# Swaps in a minibinder against MsrB

The target is peptide methionine sulfoxide reductase MsrB.

Target sequence: MERLDLSETEWRKRLSPEQYHVLREAGTERAFSGMYNDNKADGLYRCAGCQLELFDSADKYDSGSGWPSFTRPVEEDRVSNHRDTSHGMVRVETRCARCDGHLGHVFPDGPPPTGLRYCMNSVSLDFKSRETRPA

Starting minibinder sequence: DKIAEEITEDFIEKRKNGDMEKFYEKVEKDEEIRRFFEALGVYDGYAIYYVMKLFAKELLEKRKLNQ

Backbone model:
């Protein structure tokens, strides 16, 4: 997979301030504030920074956490997972595999079949509906 | 710990009733609750939710054994 490696100055030009804070500075959006938290539409969630397809709505579930939650990525190579011990507790950060943008964290408290909860920031995602019809 | 159980009960109730936004607000505003999470090294909403699920699981299992 071809990587997208831009300067932070270029990222600031391409991203809104909120998107930059999440994708490039590893920020977290406020619980229940994200536009996709309650999104039940059928489609694909792409990286807001580089448009790589990351998650499918078929793998989305209602965790009750206040953030969009998925049981798996569309493919294992679309995300990279990194240990994060910065706050005294071990967490696994999930980043976009193409642009290295921060997406959220994955936890082992998800439902079958994976047992995983990919807890993602809506601000880091760009949803594309699978169904397209003439208006 | 009594405070841990009280916080966990509140989490269970609010999660069940769809009131998690109010739970997070309470954590922000209540100094005693904030200190509880700080003592655990927990400083963000992702970690709060995960930790509370662990505490809830343990509490509910403990109550089943005491039946």
């Amino acid at each position: 997979m071809e990587r997208l490696d831009l300067s932070e100055t270029e990222w600031r030009k391409r991203l809104s301030p909120e998107q930059y804070h999440v994708l490039r500075e590893a920020g977290t959006e406020r619980a229940f504030s994200g536009m996709y938290n309650d999104n039940k539409a059928d489609g694909l969630y792409r990286c807001a920074g580089c448009q790589l397809e990351l998650f499918d709505s078929a793998d989305k579930y209602d965790s009750g956490s206040g953030w969009p939650s998925f049981t798996r990525p569309v493919e294992e190579d679309r995300v990279s997972n990194h240990r994060d011990t910065s706050h005294g507790m071990v967490r696994v950060e999930t980043r976009c595999a193409r642009c290295d943008g921060h997406l959220g964290h994955v936890f082992p408290d998800g439902p079958p079949p994976t047992g995983l909860r990919y807890c993602m920031n809506s601000v880091s995602l760009d949803f594309k509906s699978r169904e397209t019809r003439p208006a | 710990d009594k405070i841990a159980e009280e916080i966990t009960e509140d989490f269970i109730e609010k999660r069940k009733n769809g009131d998690m936004e109010k739970f997070y607000e309470k954590v922000e505003k209540d100094e005693e609750i904030r200190r509880f999470f700080e003592a655990l090294g927990v400083y963000d909403g992702y970690a709060i939710y995960y930790v509370m699920k662990l505490f809830a699981k343990e509490l509910l299992e403990k109550r089943k054994l005491n039946q």

Every structure and change in binding described here is a prediction, not a measurement.

## Trial 1: Y49→W and K53→H

Swapping Y49→W and K53→H in binder helix 4 lowers predicted affinity, so the starting design remains the baseline. Neither design is placed reliably on the target, which leaves no contacts to explain the drop.

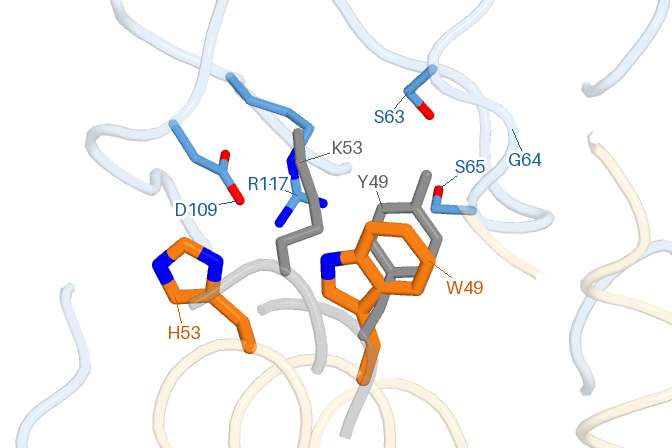
Y49→W and K53→H, with old side chains in gray, new ones in orange and target S63, G64, S65, D109 and R117 in blue. These views use one predicted model apiece and draw its polar contacts as dashes; the text follows the consensus of the predictions, so the two can differ.

## Trial 2: R15→S and Y49→L

With R15→S in helix 1 and Y49→L in helix 4, predicted affinity is lower, and both swaps are dropped. The binding mode is still uncertain, and their effects cannot be separated.

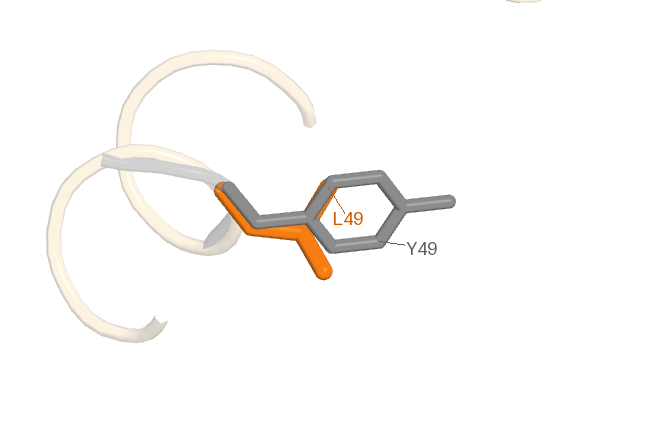
Y49→L, with the old binder superimposed on the new pose.

## Trial 3: Y50→F

Y50→F in helix 4 leaves predicted affinity about the same and is not kept. The hydroxyl may matter little, although without a dependable pose the evidence is weak.

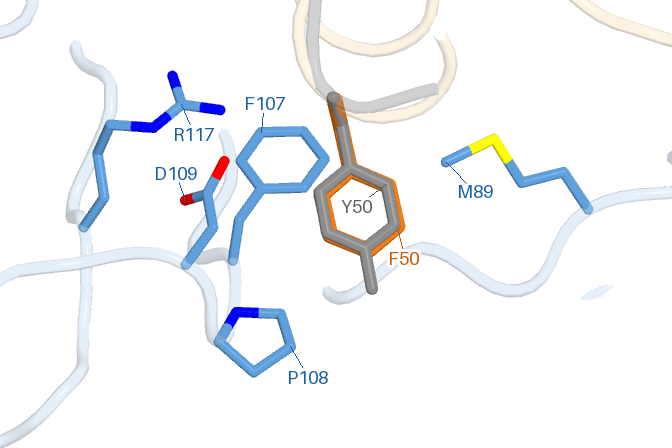
Y50→F beside target M89, F107, P108 and D109.

## Trial 4: A47→D

A47→D in helix 4 gives higher predicted affinity and becomes the baseline. The binder now adopts a well-defined pose, in which D47 lies against target M89 and forms a salt bridge with target R91. This charge pairing, which alanine cannot offer, plausibly helps locate the helix.

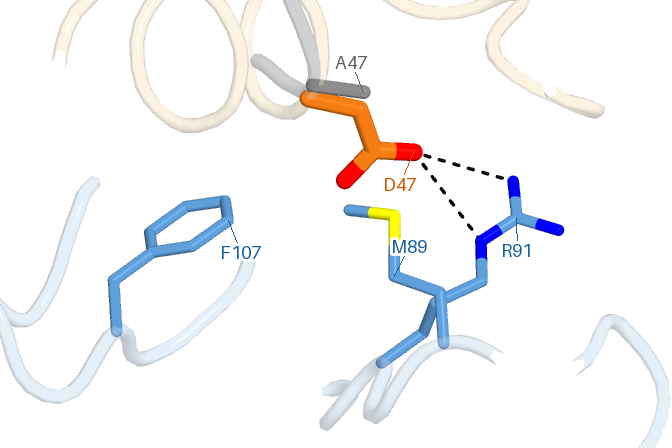
A47→D with target M89, R91 and F107.

## Trial 5: E21→V and Y43→R

Together, E21→V in helix 2 and Y43→R in the loop before helix 4 raise predicted affinity, and both are carried forward. Binder position 21 rests on target F32 before and after. Y43 has no consistent partner, whereas R43 forms a salt bridge with target D84 and lies along target R91 despite their like charges. The new bridge is a plausible cause, but this trial alone cannot assign credit.

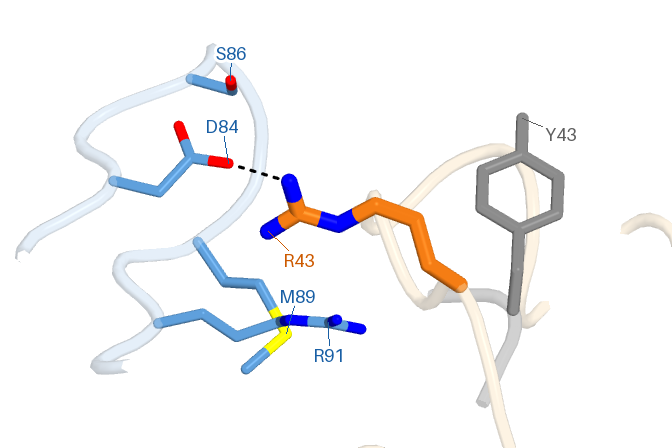
Y43→R among target D84, S86, M89 and R91.

## Trial 6: V21→Y and Y50→L

After V21→Y in helix 2 and Y50→L in helix 4, predicted affinity is far lower, and the baseline stands. The variant has no reliable pose. In the baseline, V21 meets target F32 and Y50 covers target M89, F107, P108 and D109. Leucine may cover that largely nonpolar patch poorly, or tyrosine may crowd position 21; either swap could be responsible.

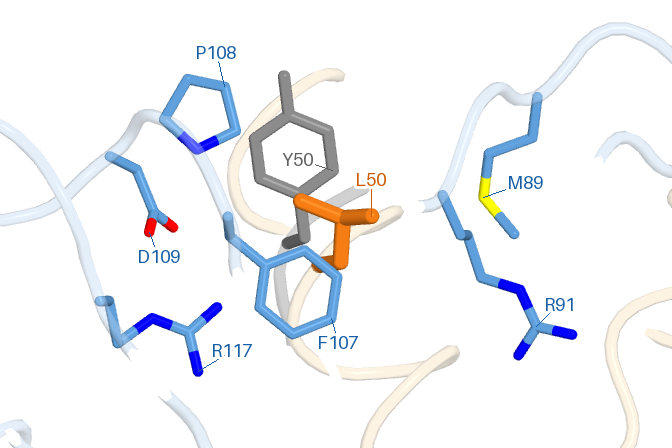
Y50→L near target M89, F107, P108 and D109.

## Trial 7: R15→Y

The helix 1 swap R15→Y lowers predicted affinity and is discarded. R15 only grazes target S63, while Y15 hydrogen-bonds to the S63 backbone and contacts target G64. These added contacts do not explain the loss.

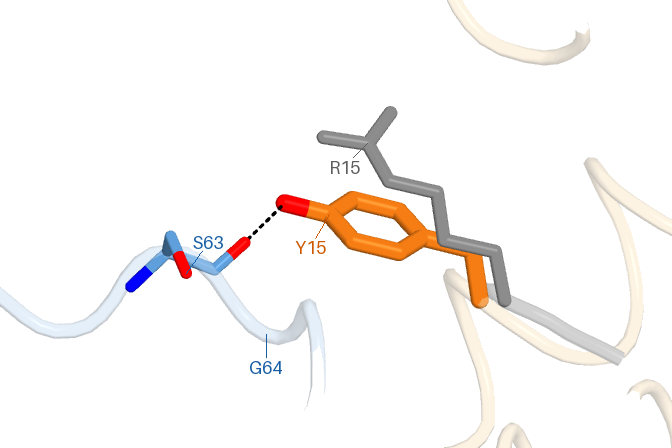
R15→Y next to target S63 and G64.

## Trial 8: V21→E

With V21→E, which restores the original helix 2 residue, predicted affinity is essentially unchanged, and the baseline keeps valine. Both side chains lie against target F32. Since undoing this half of trial 5 costs little, that gain appears to come from Y43→R.

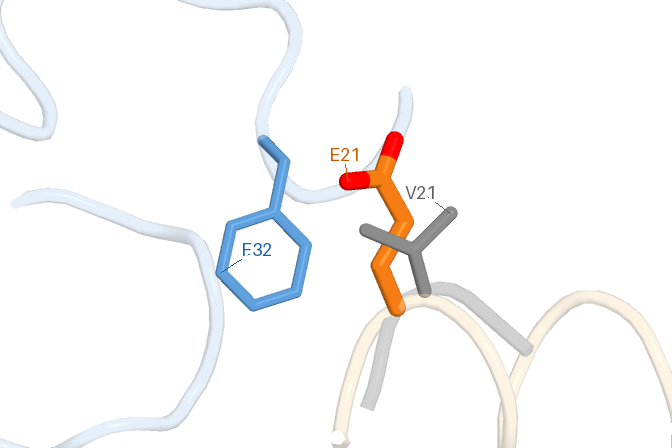
V21→E beside target F32.

## Trial 9: L40→F

L40→F in helix 3 yields lower predicted affinity, so leucine stays. Both residues make only glancing contact with target G88 and M89, and the interface offers no clear reason for the difference.

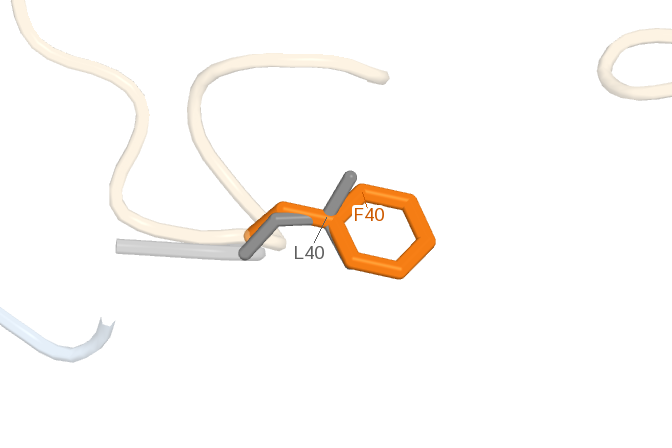
L40→F, with no target residue near enough to draw.

## Trial 10: Y24→S

For Y24→S in helix 2, predicted affinity is far lower, and the swap is rejected. Binder Y24 nestles against target A31, F32, S65 and W67 and hydrogen-bonds to the S65 backbone. With serine the pose becomes uncertain, suggesting that the large ring anchors the binder on this aromatic patch.

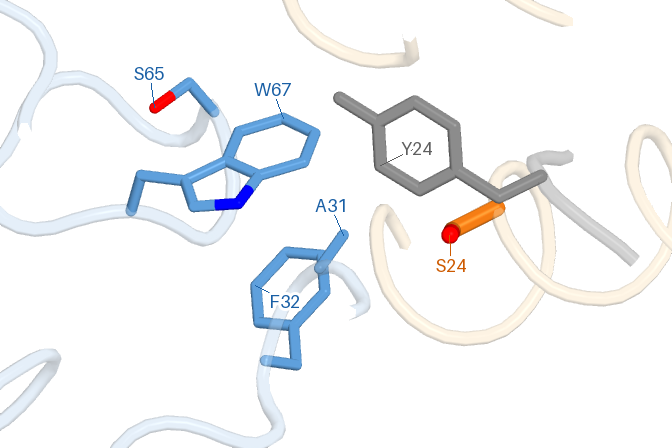
Y24→S with target A31, F32, S65 and W67.

## Trial 11: Y46→M

Y46→M in helix 4 makes predicted affinity far higher and joins the baseline. Y46 contacts target T28, W67, G104, H105, F107 and C119 and hydrogen-bonds to target N121. M46 keeps these partners except G104 and N121. Nearby, binder R43 gains a hydrogen bond to the backbone of target M89, and binder D44 gains packing against target T28. Flexible methionine may fit this largely hydrophobic pocket better than a rigid ring, letting the adjacent loop settle.

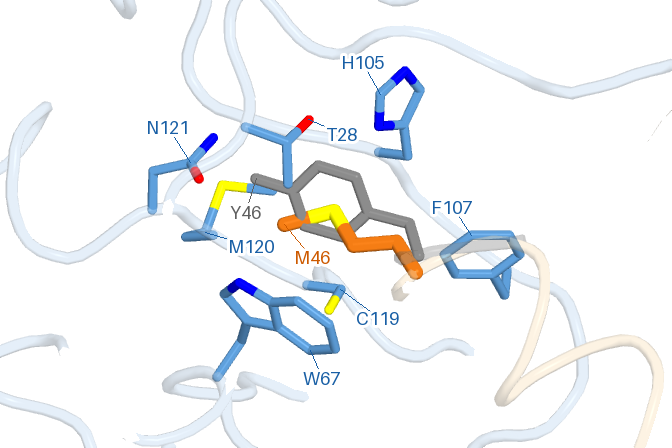
Y46→M amid target T28, W67, H105, F107, C119 and N121.

## Trial 12: G45→Q and Y49→F

Combining G45→Q and Y49→F in helix 4 leaves predicted affinity about level, and neither is adopted. G45 merely brushes target W67, whereas Q45 leans on it and hydrogen-bonds to the backbone of target A31. F49 loses tyrosine's hydrogen bond to the backbone of target S63 but still meets target G64, S65 and R117. The swaps could be individually neutral or could cancel.

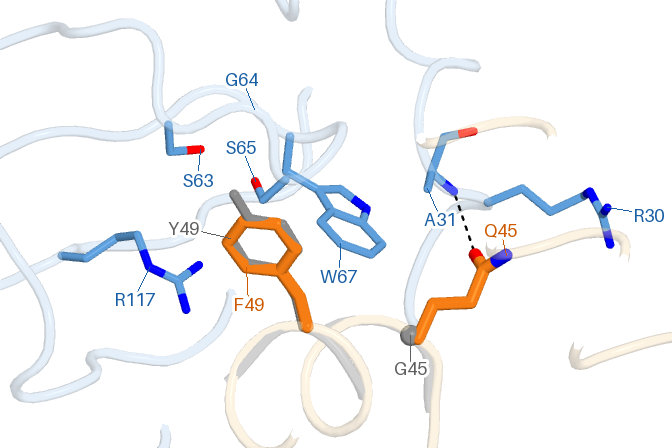
G45→Q and Y49→F near target A31, S63, G64, S65, W67 and R117.

## Trial 13: Y24→Q and G41→T

Y24→Q in helix 2 and G41→T in the loop after helix 3 give far lower predicted affinity, leaving the baseline in place. The variant cannot be positioned with confidence. Losing the ring at position 24 is a likely cause, given trial 10. However, binder G41 skims target H87, G88 and M89, and a branched side chain there may also disturb the loop.

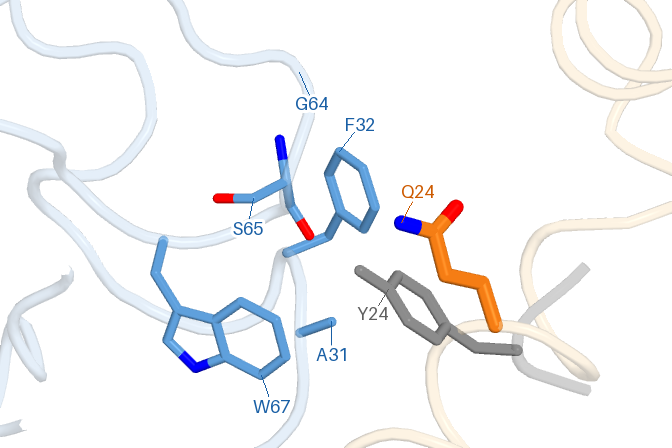
Y24→Q overlaid on the earlier pose, with target A31, F32, S65 and W67.

## Trial 14: G45→Q

On its own, G45→Q hardly changes predicted affinity, and glycine is retained. Q45 again reaches from helix 4 to target W67 and the backbone of target A31. The extra contacts bring no net benefit, perhaps because immobilizing and desolvating glutamine offsets them.

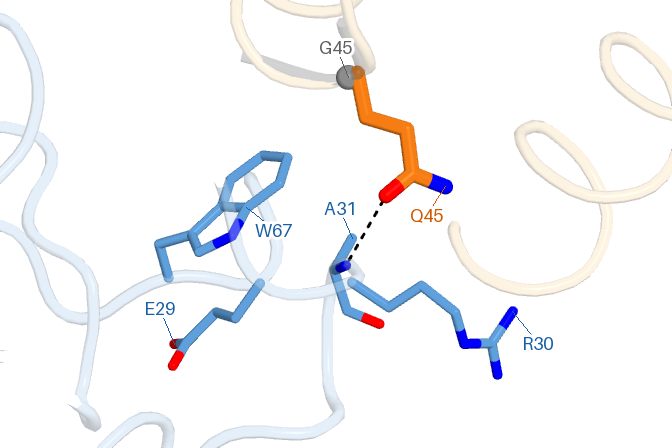
G45→Q alongside target E29, R30, A31 and W67.

## Trial 15: R15→Y

Repeated on the baseline containing M46, R15→Y again lowers predicted affinity and is dropped. This time tyrosine, like arginine, scarcely reaches target S63. Binder M46 gains contacts with target G104 and M120, but binder R43 loses its salt bridge to target D84, its packing on H87 and its hydrogen bond to the M89 backbone. These distant losses may contribute here, although they do not account for trial 7.

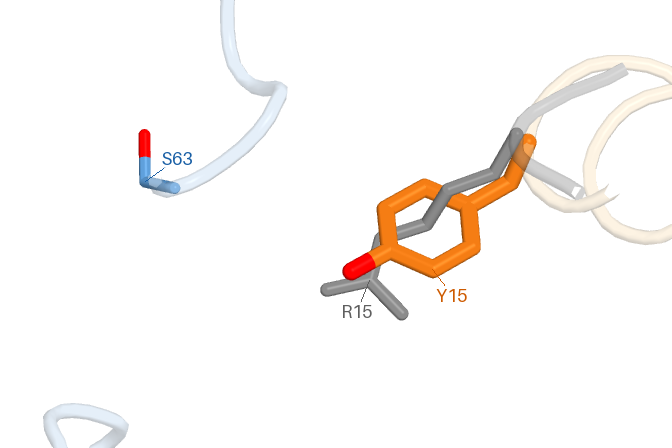
R15→Y beside target S63.

## Trial 16: V21→A and Y24→F

With V21→A and Y24→F in helix 2, predicted affinity stays about the same, and the baseline is unaltered. A21 still touches target F32. F24 keeps target A31, F32 and W67 but gives up both packing and hydrogen bonding with S65. Set against the serine result, this suggests that the ring matters more than its hydroxyl.

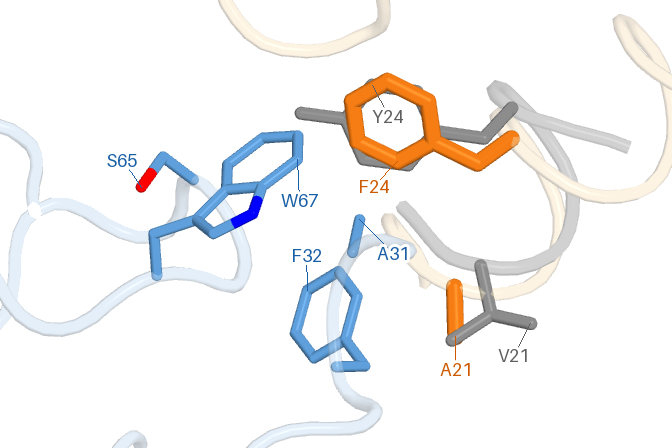
V21→A and Y24→F with target A31, F32, S65 and W67.

## Trial 17: Y49→F

Y49→F alone, in helix 4, has no appreciable effect on predicted affinity and is not carried forward. The ring remains against target G64, S65 and R117, so the lost hydrogen bond to the S63 backbone seems dispensable. Together with trial 14, this indicates that trial 12 combines two neutral swaps.

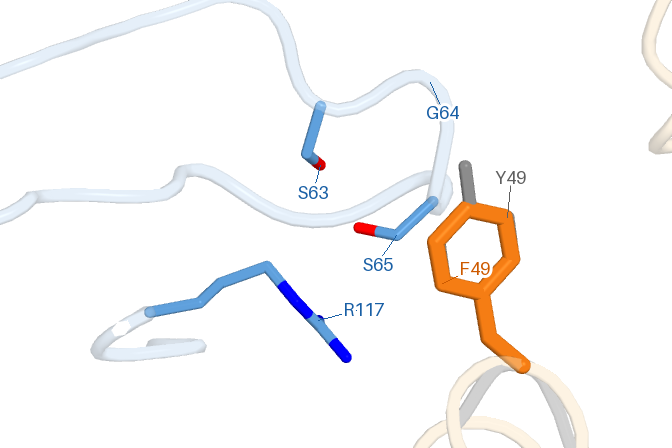
Y49→F near target S63, G64, S65 and R117.

## The design with E21→V, Y43→R, Y46→M and A47→D

The best design is the baseline set in trial 11. Its predicted affinity is far higher than that of the start, and its interface is modelled with confidence.

Final sequence: DKIAEEITEDFIEKRKNGDMVKFYEKVEKDEEIRRFFEALGVRDGMDIYYVMKLFAKELLEKRKLNQ

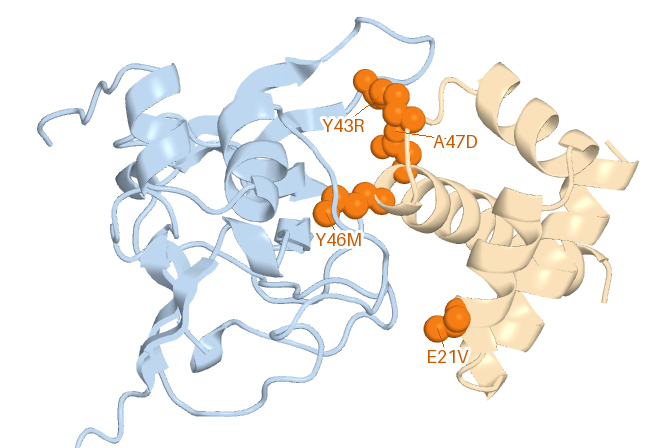
The whole final complex, with the target in pale blue, the binder in pale orange and side chains that differ from the start as orange spheres.

## What MsrB wants from a binder

The predictions favor a hydrophobic core supplied by binder helices 2 and 4. Position 24 needs an aromatic ring, tyrosine or phenylalanine, against target A31, F32 and W67. At position 46, methionine is strongly preferred to tyrosine in the pocket lined by target W67, H105, F107 and C119. Binder rings at 49 and 50 extend the contact toward target R117 and F107. Their hydroxyls appear optional, though no single swap tests removing either ring.

Beside this core, the predictions favor complementary charges: aspartate at binder position 47 for target R91, and arginine at 43 for target D84. The final model also has salt bridges from binder E28, D44 and K53 to target R30, R91 and D109, respectively, none tested in isolation. Binder position 21 accepts valine, glutamate or alanine against target F32.

The predictions argue against replacing the ring at binder position 24 with a smaller polar residue, and against adding aromatic bulk at the peripheral positions 15 and 40. An extra hydrogen bond, such as the one from glutamine at 45, does not by itself raise predicted affinity.